# An antibody Fv against the exposed sheet of a YbjN domain protein

The site on this Flavobacteriaceae YbjN domain-containing protein poses a mixed chemical problem. Its strands expose aliphatic and aromatic side chains, while the surrounding rim is rich in carboxylates, with a few basic residues among them. A binder has to cover the greasy surface without leaving buried charges unpaired.

Target sequence: MNNKEIAAELSKLNNIRIVDDNPGYWVILLENFQLHIITDEKANRMRIICPIKDTSDLKKNQLKEAMQAHFHKALDTKYAIYDERIWSVYTHYLKELTAEMFLDAISQVFHGANNFGDSYSSSNLFFSAGDT

Starting Fv: VH: DVQLQESGPSLVKPSQTLSLTCSVTGDSITNSRRSWIRKFPGNRLEYMGYVTKSGGTRYNPSLKSRISITRDTSKNQYYLDLNSVTTEDTATYYCANDDDGYWGQGTLVTVSA VL: DIVLTQSPATLSVTPGNSVSLSCRASQSVLAFLHWYQQKSHESPRLLIKYASILESGIPSRFRGRGRGTRFRLSINSVETEDFGMYFCQQDLKTLLTFGGGTKLEIK

Backbone model:
Amino acid sequence: MNNKEIAAELSKLNNIRIVDDNPGYWVILLENFQLHIITDEKANRMRIICPIKDTSDLKKNQLKEAMQAHFHKALDTKYAIYDERIWSVYTHYLKELTAEMFLDAISQVFHGANNFGDSYSSSNLFFSAGDT
Amino acid sequence: DVQLQESGPSLVKPSQTLSLTCSVTGDSITNSRRSWIRKFPGNRLEYMGYVTKSGGTRYNPSLKSRISITRDTSKNQYYLDLNSVTTEDTATYYCANDDDGYWGQGTLVTVSA
Amino acid sequence: DIVLTQSPATLSVTPGNSVSLSCRASQSVLAFLHWYQQKSHESPRLLIKYASILESGIPSRFRGRGRGTRFRLSINSVETEDFGMYFCQQDLKTLLTFGGGTKLEIK
């Protein structure tokens, strides 16, 4: 994709409030989460970042659980700490990104943020712990 | 409707502790971070610190040795204590839920001998 | 610490004219920059969140733009109720900081 194609895909979404529609940086509201979509066409990179909470609000095992989630549940997203906050993060090459992958990335970042402290899942799917 | 109200003394002597209360109505103080912000003469704003949803604190490093922010969730109140004040601490003090853009009316505190 | 530099310090304008206020960050804050208005003897009022999100009840003549280190607040056709102080604030780094402010006054 390029910046024009990203803007076009965002403009089609009915359940998302697009707040900033500048090439290379978009801010979207999805429920109570703000997703920041950042591209660099020269570097061929796209990122979606979403702040979750202050690290002082973390319970004892949540960082370990977040790290464990990266193996099966986070899919293409990661949890990351930056400046005493925890974030849901997605990165991908921009040119190789398809519209379908881009929309899925938005969904994954949102679900990862929303499910932090619970399932830690980036999708609607749950894998049973006894289903190994 | 959400309201924040600062209360406390308007005059504090140098070397004393400035103590302020923020009373919150229409929202639980555990739903968002709760901040203290001050405005000096000459319109400069300074972010003093906040208490998080779970009760953790973050302080401005310039105030770190003098500041304490606490809360009482049963009263839906949170507090500012600023130790060892000087005349340079004269300011209007605001409590705020700055995530949602709700601020108290502000209280002027003068530090004078 | 992230330093926010606002310019000009004072902006004199005749009502009906348009203005643009500047905020520059010492390092990138992405889009984590907010704009406040403060009128005399009032509390700060949040106008714009995350560089360009207009808050509920804020007139559409206000527009925010920018990202990274350079941000602007525009007011199209300034009205008499718009005079006062304007502050930018960053919310990316833990030490939240304010700009020094721009005073918007009648010419």

Binder residues carry HC or LC for the heavy or light chain, and all others belong to the target. Numbering runs sequentially along each chain and follows no antibody scheme. All structures and binding outcomes here are computed, not measured. Each mutant is built on the baseline, the best design so far.

## The central sheet and the heavy-chain loops

Against the baseline, LC Y50N likely loses on binding. The CDR-L2 tyrosine lies against target V27, Q34 and H36 and hydrogen-bonds to Q34. With asparagine there is no reliable pose, so what replaces those contacts is unknown. The baseline keeps tyrosine.

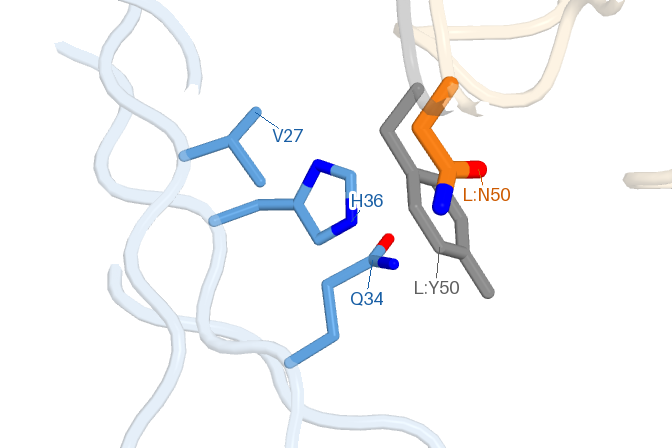
LC Y50N, with the old side chain in gray, the new one in orange, and target V27, Q34 and H36 in blue. In every panel, a dashed line is a polar contact in that particular model; some don't hold up in repeat predictions, and the text doesn't count them.

The HC R34W mutant is predicted to bind far more strongly and becomes the baseline. Neither residue at this CDR-H1 position makes steady contact with the target. Elsewhere, HC R58 trades its links to target D54, T55 and E84 for a salt bridge to D83, and LC F32 gains contact with target I49. The benefit looks indirect, perhaps through better packing within the Fv.

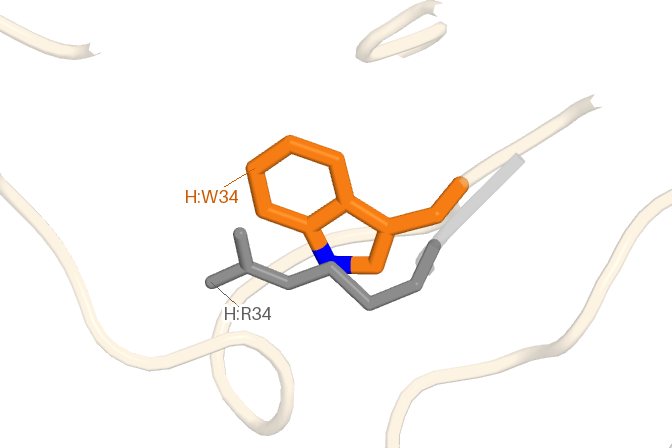
HC R34W, with no target residue near enough to draw.

I'd call HC S54N + LC F32Q a heavy loser for predicted binding. In the baseline, HC S54 hydrogen-bonds to target D57, and LC F32 rests on target H36, I49 and W87. The mutant cannot be placed with confidence. A polar amide seems a poor substitute for a ring in that patch, though the pair does not separate the two mutations.

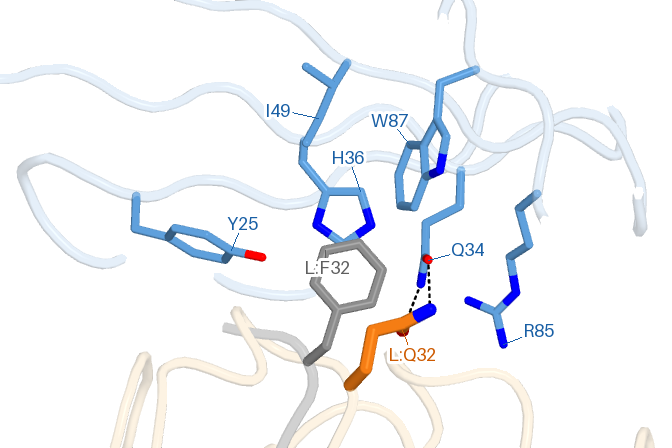
LC F32Q among target Y25, Q34, H36, I49, R85 and W87.

Against the baseline, HC S54R + LC S52A likely wins on binding, and both mutations carry forward. The CDR-H2 arginine hydrogen-bonds to the backbone of target D57 and lies along D57 and K59, despite the lysine's like charge. In CDR-L2, alanine settles against target V19, which serine only grazed, and LC I53 gains target L29. Some contacts elsewhere go, including LC F32 with target I49. Added packing at either site could explain the gain.

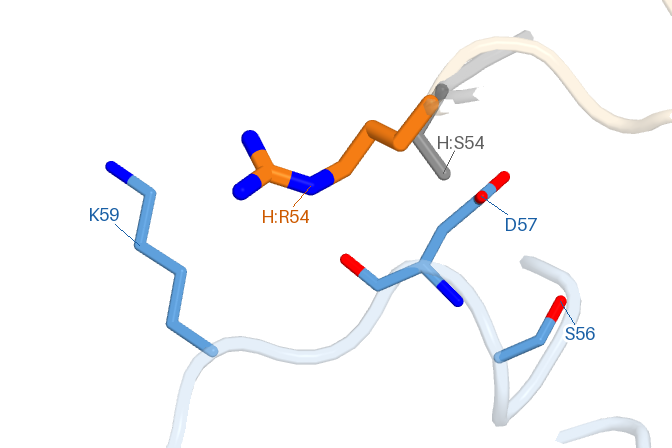
HC S54R beside target S56, D57 and K59.

## The light-chain loops and their neighbors

The LC I53L mutant is expected to bind more weakly than the baseline. Isoleucine covers target V19, V27 and L29, whereas leucine gives up V27 and reaches R17. The two are equal in size, so the position of the branch probably matters on this nonpolar patch.

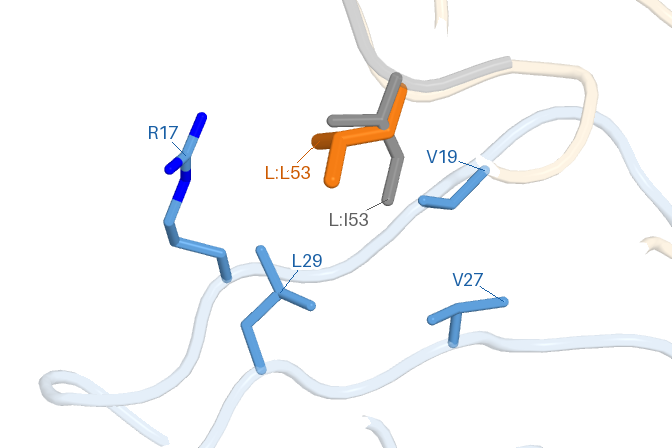
LC I53L with target R17, V19, V27 and L29.

I'd expect HC R54S + LC T94E to be a loser for binding, by a wide margin. The baseline has HC R54 against target D57 and K59, while LC T94 touches target R85 and bonds through its backbone to D83. No dependable pose emerges for the mutant. Serine at HC 54 was tolerated earlier, so I suspect repulsion between the new glutamate and target D83, but that mutation is not tested alone.

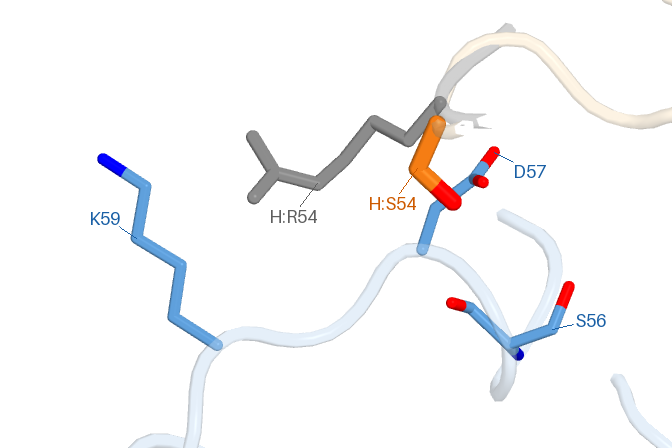
HC R54S laid onto the earlier design's pose, near target S56, D57 and K59.

Against the baseline, LC F32T likely loses badly on binding. Phenylalanine sits against target H36 and W87, and threonine leaves the complex without a convincing pose. This single mutation shows that the position matters. Like the glutamine mutant, it suggests that these target rings need a broad nonpolar partner.

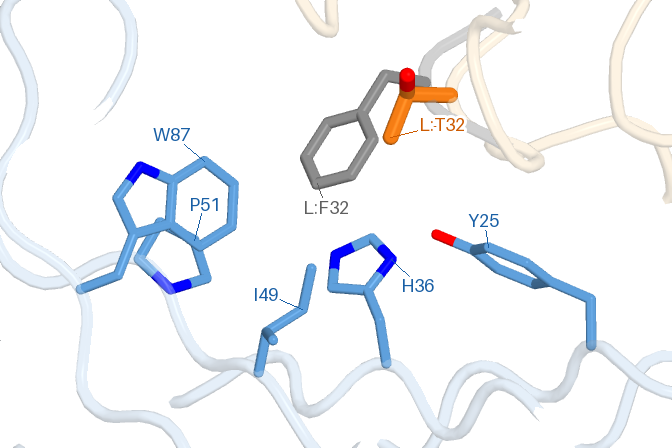
LC F32T with target Y25, H36, I49, P51 and W87.

With LC D91P, modelled binding is far weaker than the baseline's. The CDR-L3 aspartate hydrogen-bonds to target R85 through its backbone, and the mutant's placement is uncertain. Proline restricts the backbone and removes a negative charge, and either change could unsettle this loop.

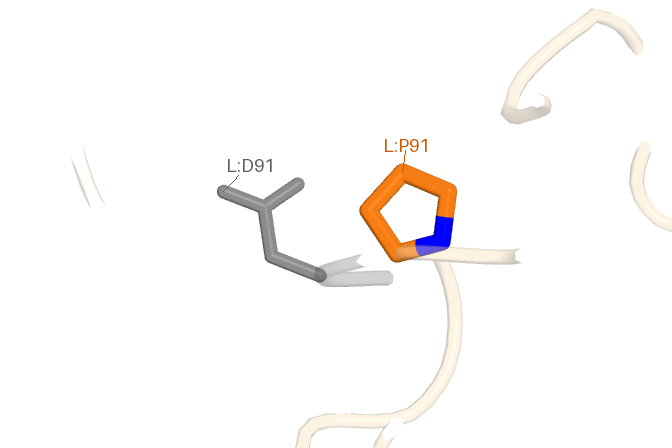
LC D91P, with no target residue within drawing range.

I'd call LC Y50T a winner for predicted binding, and it becomes the baseline. Threonine keeps the hydrogen bond to target Q34 and gives up the ring's packing on V27, Q34 and H36. LC I53 also loses target V27, but framework residue LC R65 now meets target V19 and D20. A compact side chain may let that edge of the light chain settle closer. Since asparagine did worse than tyrosine, small size alone seems insufficient, and threonine's branching or hydroxyl geometry may matter.

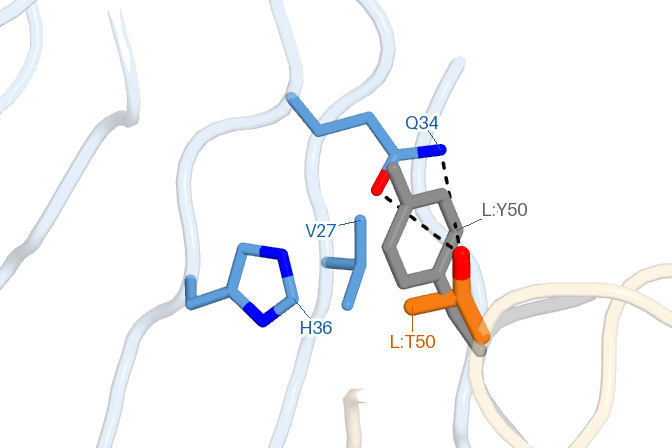
LC Y50T facing target V27, Q34 and H36.

Against this baseline, LC T50Y + LC T94S likely loses a great deal of binding. Tyrosine again lies against target Q34 and H36, LC I53 regains target V27, and LC R65 leaves target V19. Serine keeps the backbone hydrogen bond to target D83 and adds a bond to that residue's backbone. Undoing the previous gain plausibly explains part of the loss, while the serine's share is uncertain.

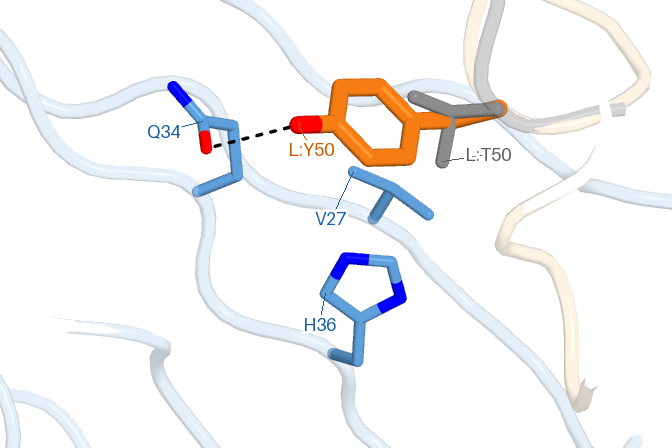
LC T50Y facing target V27, Q34 and H36.

The LC L30G mutant is computed to bind far more weakly than the baseline. Leucine in CDR-L1 leans on target Y25, which glycine hardly reaches. The pose shifts, LC R63 loses its salt bridge to target D21, and LC R65 comes off target V19 and D20. The leucine may therefore help position the neighboring framework, and glycine's flexibility could add to the cost.

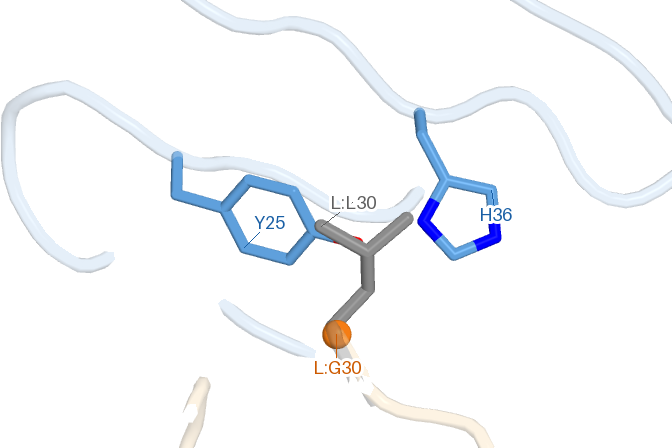
LC L30G near target Y25 and H36, with the old binder laid onto the new pose.

## CDR-H2 and the acidic rim

I'd call HC Y50T neutral for predicted binding, so the baseline stands. Tyrosine only brushes target D54, and threonine has no steady target contact. HC R58 gains a salt bridge to target D54 and LC T94 a hydrogen bond to target D83, with no net benefit. The ring appears to contribute little.

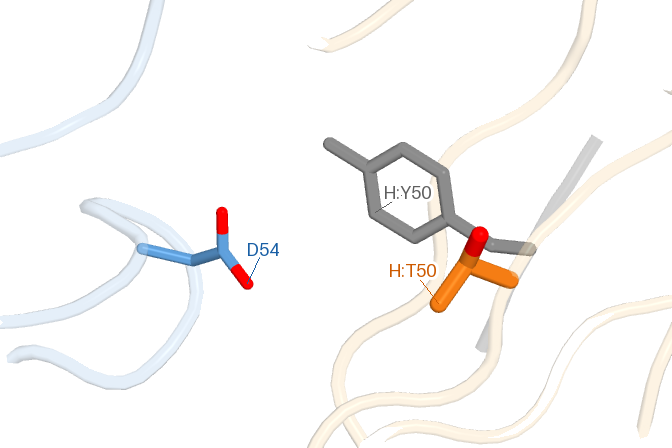
HC Y50T near target D54.

Against the baseline, HC R54K + HC R58K likely loses on binding. HC K54 keeps the bonds to target D57 but no longer rests on K59, and HC T52 loses its hydrogen bond to target S56. HC K58 adds a salt bridge to target E84. Net charge is unchanged, so arginine's reach or flat guanidinium group may matter at one or both positions.

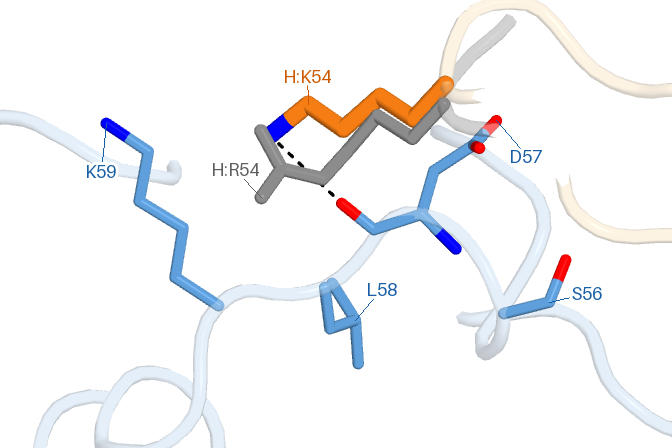
HC R54K beside target S56, D57, L58 and K59.

The HC Y50R mutant is predicted to bind about as strongly as the baseline and is not kept. Arginine turns a glancing contact with target D54 into a salt bridge, and LC T94 gains a hydrogen bond to target D83. The new charge also sits near target R85, so attraction and repulsion may cancel. Given the threonine result, this position may simply be permissive.

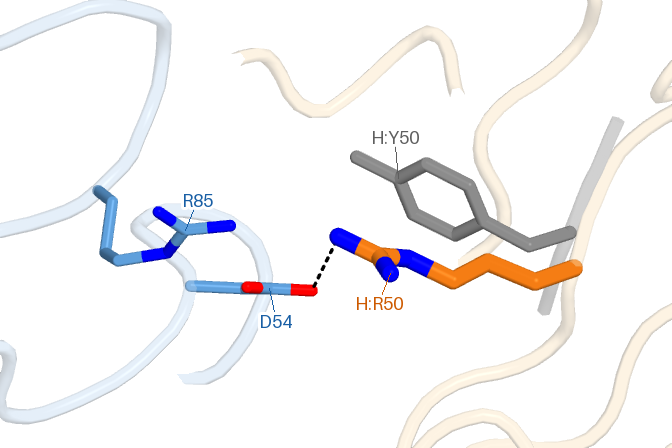
HC Y50R with target D54 and R85.

## The flanks at CDR-L2 and CDR-H1

I'd expect LC A52L to be a major loser for binding. Leucine touches target V19 just as alanine does, but its neighbors rearrange. LC R65 loses target V19 and D20, and LC I53 trades target R17 for V19. New contacts from LC T50 to target V27 and from LC R67 to the target P23 backbone do not compensate. The extra bulk probably holds the framework away from the target loop.

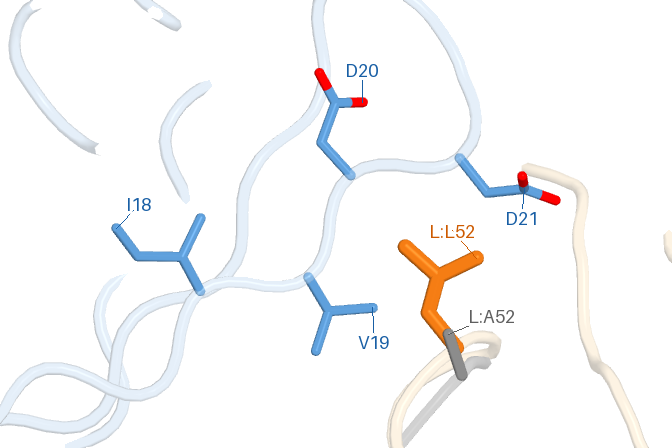
LC A52L against target I18, V19, D20 and D21.

Against the baseline, HC R33I likely loses heavily on binding. Arginine forms a salt bridge with target D54, despite lying near R85. Isoleucine cannot pair with that carboxylate, and the mutant has no trustworthy pose. The salt bridge appears to be worth more than the nearby repulsion costs.

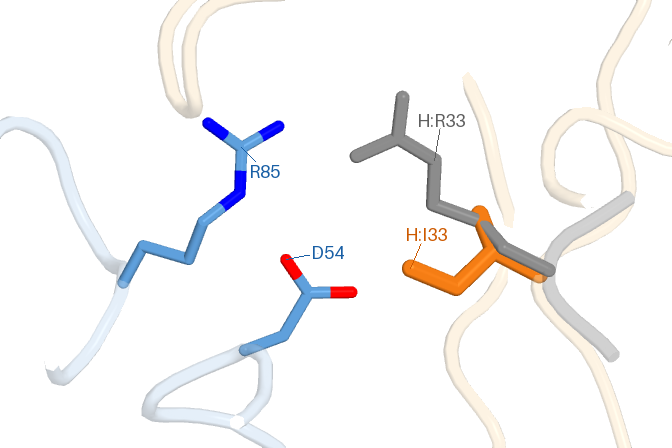
HC R33I laid onto the earlier design's pose, near target D54 and R85.

## The whole interface

The best design is HC R34W + HC S54R + LC Y50T + LC S52A, which is predicted to bind far more strongly than the starting Fv.

Final Fv: VH: DVQLQESGPSLVKPSQTLSLTCSVTGDSITNSRWSWIRKFPGNRLEYMGYVTKRGGTRYNPSLKSRISITRDTSKNQYYLDLNSVTTEDTATYYCANDDDGYWGQGTLVTVSA VL: DIVLTQSPATLSVTPGNSVSLSCRASQSVLAFLHWYQQKSHESPRLLIKTAAILESGIPSRFRGRGRGTRFRLSINSVETEDFGMYFCQQDLKTLLTFGGGTKLEIK

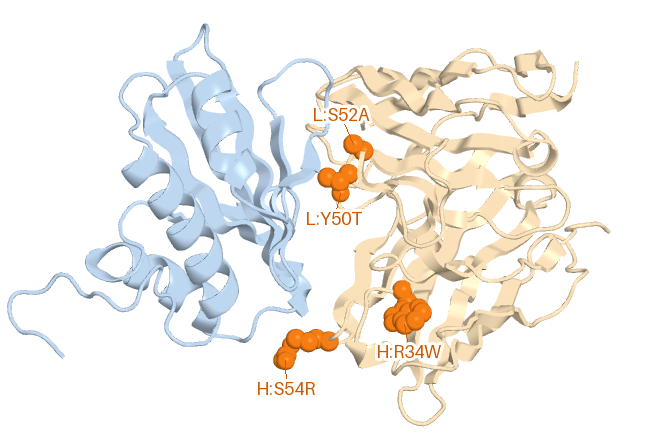
The final complex, with the target in pale blue, the binder in pale orange, and side chains that differ from the start as orange spheres.

Over the sheet, the predictions favor well-fitted nonpolar side chains: leucine at LC 30 on target Y25, an aromatic ring at LC 32 on target H36 and W87, and isoleucine at LC 53 on target L29. They favor compact residues nearby, with threonine at LC 50 bonding to target Q34 and alanine at LC 52 touching target V19. These seem to leave room for the light chain's framework arginines to reach target V19, D20 and D21. In CDR-L3, LC D91 and LC T94 hold target R85 and D83 through backbone hydrogen bonds.

On the acidic rim, the favored design has arginine at HC 33 for target D54, along with arginines at HC 54 and HC 58 against target D57 and E84. Tryptophan at HC 34 helps greatly without steady target contact, while HC 50 accepts quite different side chains.

The predictions argue against small or polar replacements at LC 30 and LC 32, asparagine at LC 50, bulk at LC 52, proline at LC 91 and loss of the arginine at HC 33. With less certainty, they also disfavor an acid at LC 94 and lysines in place of the CDR-H2 arginines.